The target is thymidine kinase from an unclassified Ascovirus.

Target sequence: MIIISIEGNIGSGKSTIINKLVEEYDGKVRGITEDVGNWNLLGPMYLQPKIFAFPFQMQVLISQYNTMKHIINNTTYETLNDDTIIVIERSPWSSYNVFVKMMVNDGILNKFEHDAYKKFYHYIMDSLYSGVFNTIYLKTSPDVCMKRISQRGRKEELNMSRTYIEKLNNYHEMVLSSSSSSSWSPNDSNNHKVYEIDGNGCNEDIMIQVFKVIDEFTS

Starting binder: DLVEVFLEQFSKLDDEMIKIILDVLEEMRSKNDEEQVIFLRNFFALFLGKDEEELEEELGGMSEEEIIEKFEELIKSLEEEVKKKS

In silico complex, binder last:
Amino acid sequence: MIIISIEGNIGSGKSTIINKLVEEYDGKVRGITEDVGNWNLLGPMYLQPKIFAFPFQMQVLISQYNTMKHIINNTTYETLNDDTIIVIERSPWSSYNVFVKMMVNDGILNKFEHDAYKKFYHYIMDSLYSGVFNTIYLKTSPDVCMKRISQRGRKEELNMSRTYIEKLNNYHEMVLSSSSSSSWSPNDSNNHKVYEIDGNGCNEDIMIQVFKVIDEFTS
Amino acid sequence: DLVEVFLEQFSKLDDEMIKIILDVLEEMRSKNDEEQVIFLRNFFALFLGKDEEELEEELGGMSEEEIIEKFEELIKSLEEEVKKKS
């Protein structure tokens, strides 16, 4: 089983890419998009982050855990094997390395909350993500992200400031960019590679780059 | 009843996840009452599927000590269920 996470800022187009991958690789790729509609703490987190950031991040992490565990345990519908590709919209890895670390650095999460989160994170990564795990980083400028957010009209995202989107861009770049010298660079596992893709172009150009990466894992 | 709903939500998690939850809750006991209430309200909202209004309905009018005692009953019930499985 091969896991590939699609990572990028809010508004970078992750769900669209996953849907197109599932269509193009019928039967070889299973896609998982973020279950944002069931994350009832997302709104509260934006309004009162020091109160709700920890329970929200745990909600996301447990959602990711339950979804992946269900797929792994559900072998009676389809045989999972080394050639099966599961493409996910974000991952526990990026939830921790991008979002939780940002919130710790901003003083939104305290030391106790950070230490508690790490216990769950390490368990989930070791138990469900110990195999082949790679990342496609959809590198998309804040300008393009803001445009795409305004076009899709998601309630929780409509009032996001440009400053917040720029901050998230900086944290994604620090963790995921190939040119980054940050101590947050992902090197926790020898089986984890980051494939940087230009997310600013039209969907056709983006998908050409994505297909090249996915084809490395198909026979 | 509340205990039953609580235990049903935790039955969806494996034993190792529940052990991590109990470890975190034990460490929380070293915090002052205000910190415990904030953490426990949010932590149990997560597992009970409740929003802020629903929590206020169940906890409104309670002192911090009373809220902590209410959650300690739920924690004890979870600990007993884990013990039965071993």

All structures and binding changes described here are computational predictions, not experimental observations.

Q: The first mutant of the starting binder carries I20R, L46W, F47H and E52P. I20 rests against target K119, F120 and Y123, L46 against target M58, Q59 and I62, and F47 against I62, while E52 grazes target F52. What happens?

A: The mutant is predicted to be severely damaging, with no reliable bound structure. Charge, bulk and polarity arriving at largely hydrophobic contacts may all contribute. The starting binder remains the parent sequence, the best design so far.

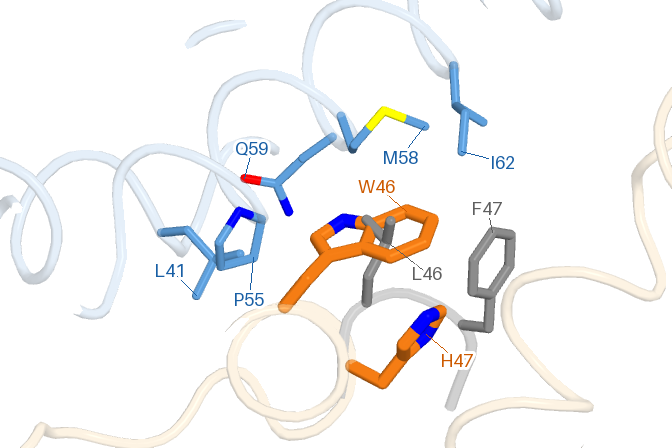
L46W and F47H near target M58, Q59 and I62, with old side chains gray, new ones orange and target residues blue. Here and below, any dashes link polar atoms that lie close in one sampled model; the text counts only contacts that most of the models share.

Q: Binder E27 lies against target F112 and forms a salt bridge with K119. Binder N42 touches target P55 and hydrogen-bonds to the I51 backbone. How does E27K with N42T fare?

A: Heavy damage is predicted, and the model cannot place the binder with confidence. Lysine would repel target K119, and threonine may be too short to reach the backbone.

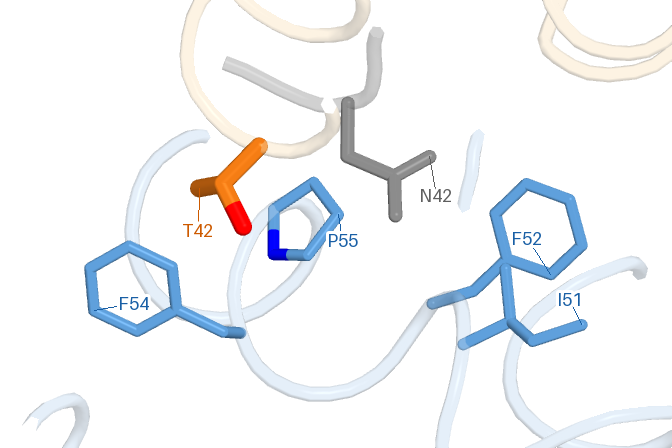
N42T beside target I51, F52, F54 and P55.

Q: What if N42V and L46W alter the binder's contacts with target I51 and P55, and with M58, Q59 and I62, respectively?

A: This pair is predicted to be very damaging, leaving the binding mode uncertain. Valine has no side-chain hydrogen bond to offer, and tryptophan may crowd the leucine's site.

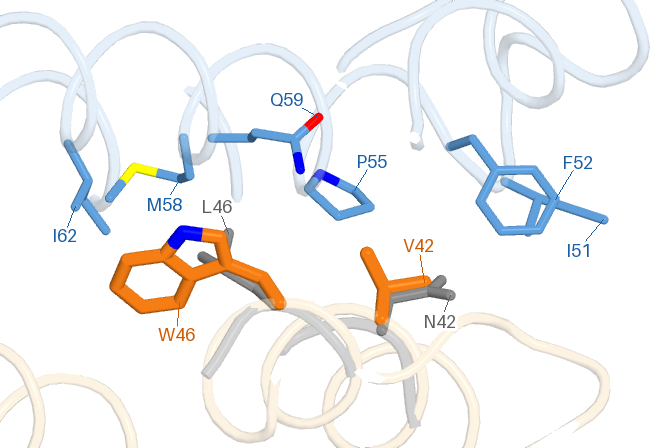
L46W and N42V overlaid on the parent's pose, near target I51, P55, M58 and I62.

Q: Binder L13 skims target Y65 and N66, I20 meets target F120 and its neighbors, D23 pairs with target K119, and N42 bonds to target I51. What follows from L13H, I20P, D23E and N42S?

A: The combination is predicted to be highly damaging and yields no dependable complex. Proline within the binder's second helix is a plausible cause, though it is not tested alone.

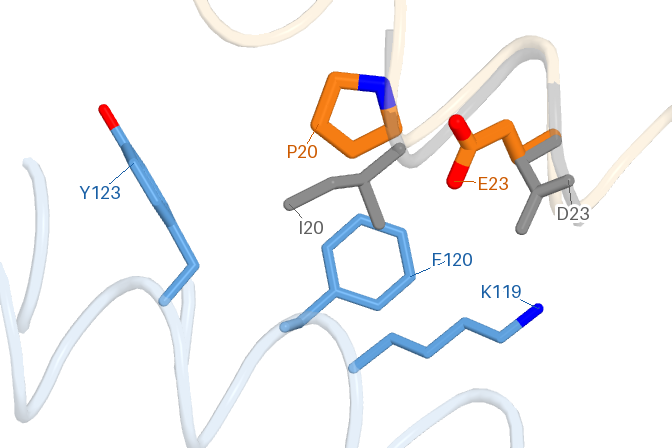
I20P and D23E overlaid on the parent's pose, facing target K119, F120 and Y123.

Q: Next come V24L, E27Q, F47N and E52L. V24 contacts target A116 and F120, E27 target F112 and K119, F47 target I62, and E52 just reaches target F52. What is the effect?

A: They are predicted to be strongly damaging, with the binder's position unresolved. Glutamine cannot keep the salt bridge, and asparagine gives up a hydrophobic ring; either could matter.

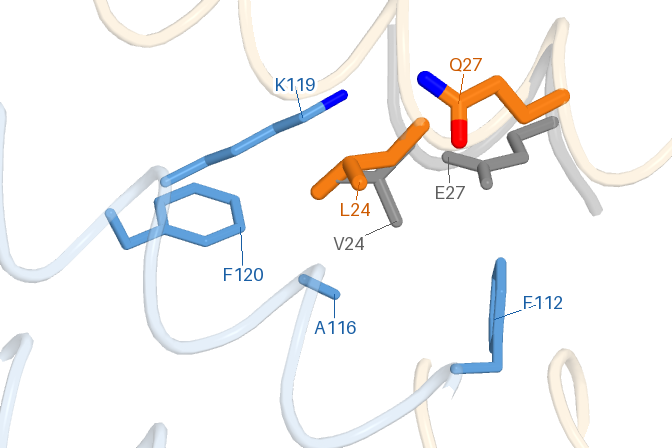
V24L and E27Q with target F112, A116, K119 and F120.

Q: Consider L13F, D14E, M17F and I38K. L13 brushes target Y65 and N66, and D14 makes polar contacts with target Y65, K69 and Y123. M17 sits among target Y65, F120, Y123 and I124, while I38 has no steady partner. What results?

A: The mutant is predicted to be highly advantageous and becomes the parent sequence. F13 settles against target I62 and Y65, and F17 adds I62 to the methionine's partners. E14 retains the K69 salt bridge and Y123 hydrogen bond, and K38 pairs with target E113. Fuller hydrophobic packing and the added charge pair probably help, but their shares are unknown.

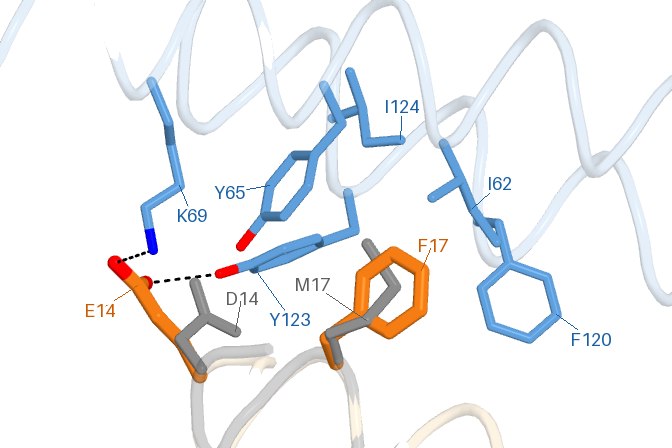
M17F and D14E among target I62, Y65, K69, F120, Y123 and I124.

Q: Binder F17 now occupies the patch around target I62 and F120. E27 pairs with target K119 and, like M28 and F39, touches target F112; F39 also meets F54. What about F17Y, E27N, M28K and F39L?

A: The prediction is severe damage, without a trustworthy docking arrangement. A hydroxyl may be unwelcome in the hydrophobic patch, and the charge at 27 is removed again.

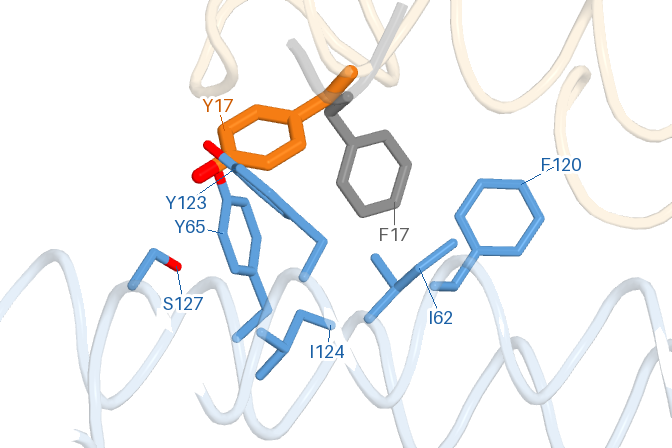
F17Y overlaid on the parent's pose, near target I62, Y65, F120, Y123 and I124.

Q: F17S changes that same ring, and K50E changes a binder loop residue that lightly touches target N40 and L41. How do they perform?

A: Together they are predicted to be very damaging, and no clear complex emerges. Serine would probably leave the hydrophobic patch unfilled, although the charge reversal may also contribute.

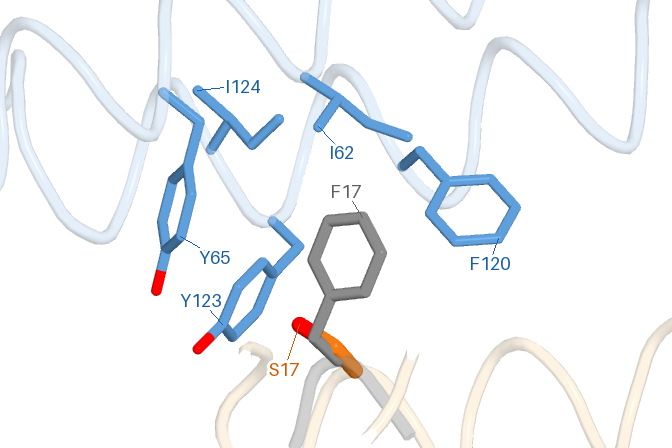
F17S facing target I62, Y65, F120, Y123 and I124.

Q: Binder E16 leans on target Y123, and the backbone of binder G49 hydrogen-bonds to target N40. What do E16V and G49R do?

A: Major damage is predicted, with no settled placement. The loop may need a backbone shape that glycine adopts easily, and valine suits a helix less well than glutamate.

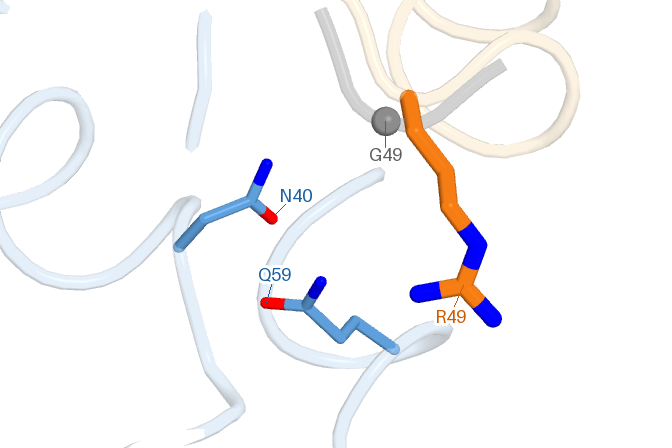
G49R near target N40 and Q59.

Q: Binder E14 pairs with target K69 and hydrogen-bonds to Y123, whereas binder K70 has no lasting target contact. How does E14P with K70A compare?

A: It is predicted to be strongly damaging, and the bound geometry is uncertain. Proline can make neither of the glutamate's polar interactions, the likelier explanation.

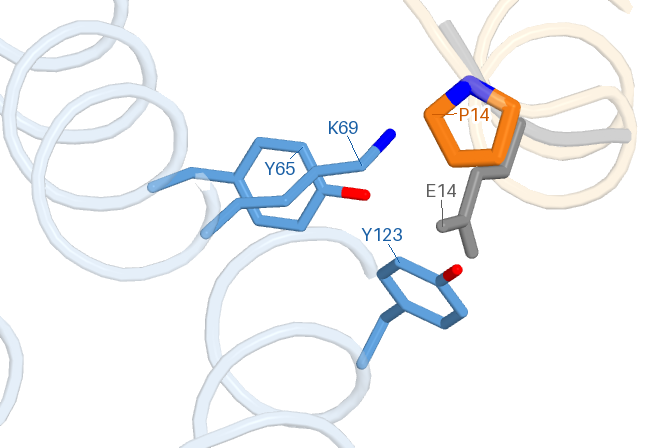
E14P beside target Y65, K69 and Y123.

Q: Binder M28 rests on target F112, and binder F39 on target F54 and F112. What is expected of M28E with F39M?

A: This mutant is predicted to be advantageous and is the new parent sequence. E28 only grazes target F112, and M39 keeps F54. Binder E35 now contacts F112 and hydrogen-bonds to target N110, while binder V24 and E27 leave F112. Flexible methionine may let this region settle differently, but the contacts do not clearly explain the gain.

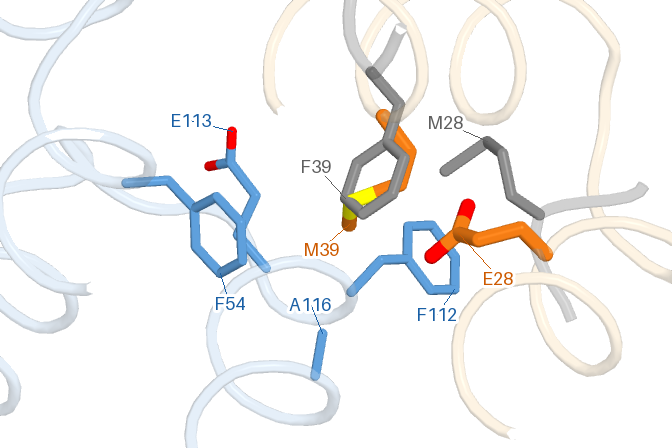
F39M and M28E near target F54, F112, E113 and A116.

Q: Binder I20 contacts target K119, F120 and Y123, and binder S77 has no regular partner. What comes of I20V with S77L?

A: The pair is predicted to be tolerated, with little change, and is not carried forward. Valine reaches the same target residues, suggesting that a smaller hydrophobic group suffices. L77 stays out of the interface.

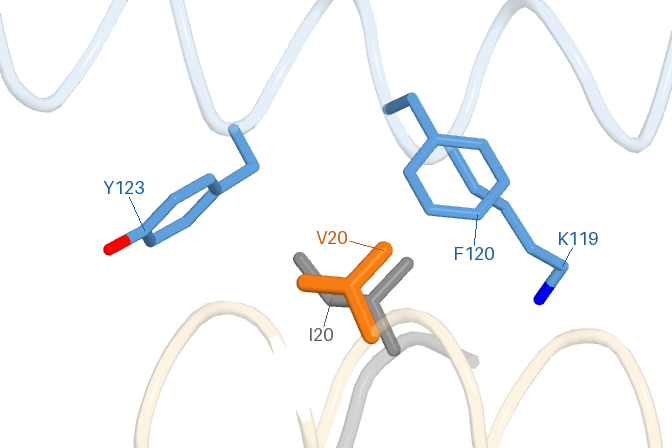
I20V against target K119, F120 and Y123.

Q: Suppose I20V, at that same site, is paired with K31Y, in a binder loop that touches target F112. What then?

A: The model predicts an advantageous change, and both substitutions enter the parent sequence. V20 keeps its partners and Y31 lies against target F112, although binder E27 sits near the like-charged target D115. Since I20V made little difference alongside S77L, the tyrosine is the likelier source of the gain, perhaps through aromatic packing.

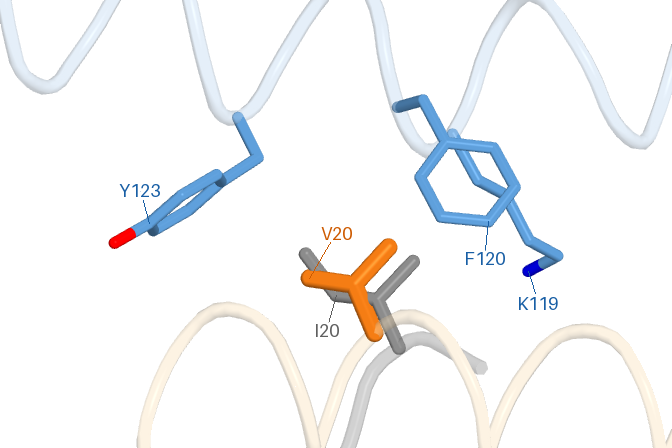
I20V with target K119, F120 and Y123.

Q: Binder E16 touches target Y123, I21 target F120, and L46 target P55, M58, Q59 and I62; D51 skims target F52. How do E16L, I21V, L46H and D51F fare?

A: They are predicted to be severely damaging, with no credible bound model. Polar histidine may fit the leucine's mostly hydrophobic site poorly, but the other substitutions cannot be excluded.

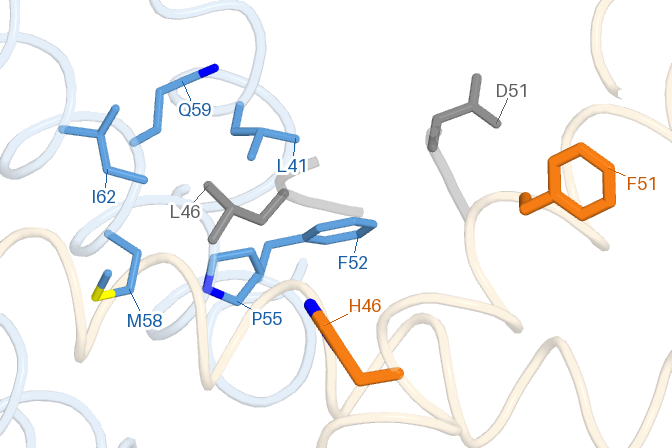
L46H and D51F overlaid on the parent's pose, near target F52, P55, M58, Q59 and I62.

Q: Binder M39 lies against target F54 and E113, and binder D51 is at the edge of target F52. What about M39W with D51F?

A: The predicted damage is large, and docking is inconclusive. Tryptophan may be too bulky here, though D51F, shared with the previous mutant, could also be responsible.

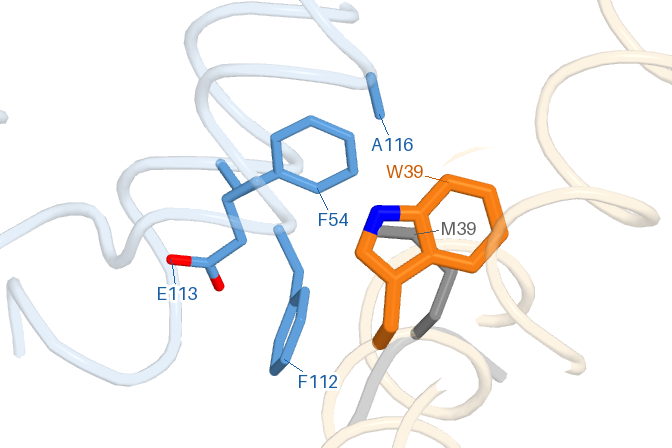
M39W among target F54, F112, E113 and A116.

Q: Take F13I, E35Q, M39I and A45V. F13 meets target I62, E35 target N110 and F112, M39 target F54 and E113, and A45 target F52 and P55. What is the outcome?

A: The set is predicted to be highly damaging, with no firm binding arrangement. Branched valine and isoleucine may fit poorly on the binder's third helix, and position 13 loses its ring.

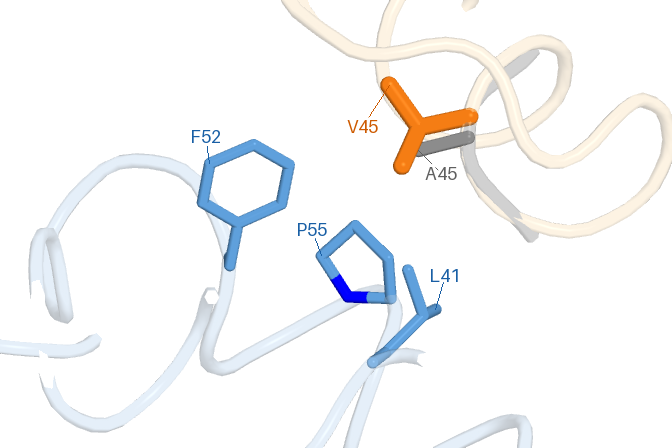
A45V near target L41, F52 and P55.

Q: Binder E14 engages target Y65 and K69, V24 target A116, K119 and F120, K38 target E113, and M39 target F54 and E113. What do E14W, V24L, K38S and M39Y bring?

A: Again the mutant is predicted to be very damaging, and its placement is unreliable. The salt bridges to target K69 and E113 cannot survive, and larger side chains at 24 and 39 may crowd the interface.

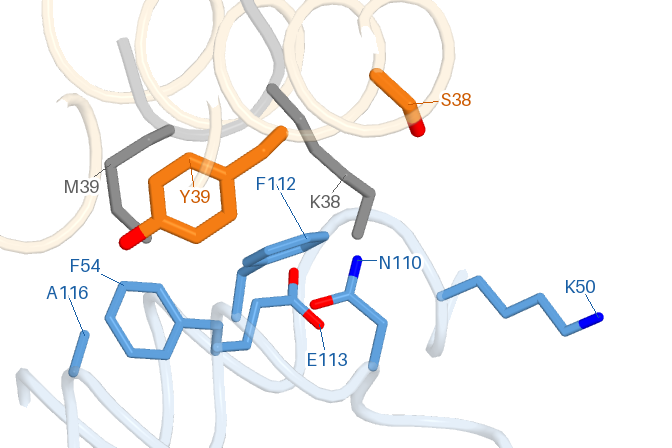
M39Y and K38S near target F54, N110, F112 and E113.

Q: F17M restores the original residue where the binder's ring contacts target I62, Y65, F120, Y123 and I124. E52S changes a binder residue resting on target F52. What happens?

A: This is predicted to be strongly damaging, although a complex is still modelled. M17 loses target I62 but keeps the other partners. S52 retains target F52 and hydrogen-bonds to Q48, while binder F47 and L55 lose target I62 and F52, respectively. Thinner hydrophobic packing probably explains the decline, which cannot be assigned to either substitution alone.

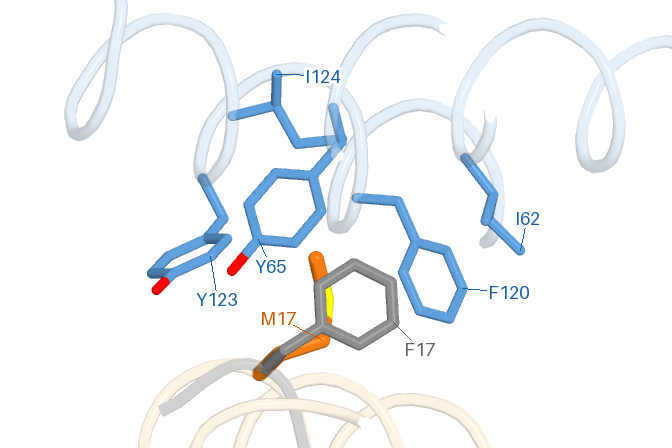
F17M among target I62, Y65, F120, Y123 and I124.

The best design overall carries L13F, D14E, M17F, I20V, M28E, K31Y, I38K and F39M, and is predicted to bind far better than the starting binder.

Final binder: DLVEVFLEQFSKFEDEFIKVILDVLEEERSYNDEEQVKMLRNFFALFLGKDEEELEEELGGMSEEEIIEKFEELIKSLEEEVKKKS

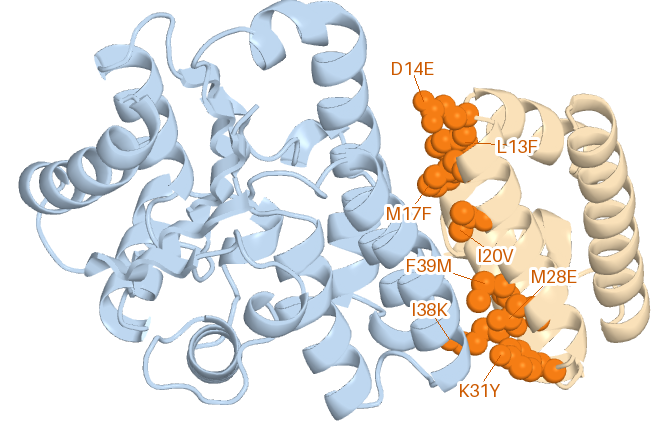
The final complex, with the target pale blue, the binder pale orange and side chains that differ from the start as orange spheres.

The predictions favor hydrophobic coverage of target I62, Y65, F120, Y123 and I124, with phenylalanine at binder positions 13 and 17 and compact aliphatic residues at 20, 21 and 24. They also favor tyrosine at 31 against target F112, methionine at 39 against F54, and leucine at 46 against M58 and I62, supported by binder F47. Around this core, the preferred design has acidic residues at 14, 23 and 27 for target K69 and K119, lysine at 38 for E113, and hydrogen bonds from binder E35 and N42.

The predictions disfavor prolines at the interface, loss of these charge pairs, polar replacements at 17, 46 or 47, and tryptophan at 39 or 46. Because every mutant combines substitutions, these individual preferences remain inferences.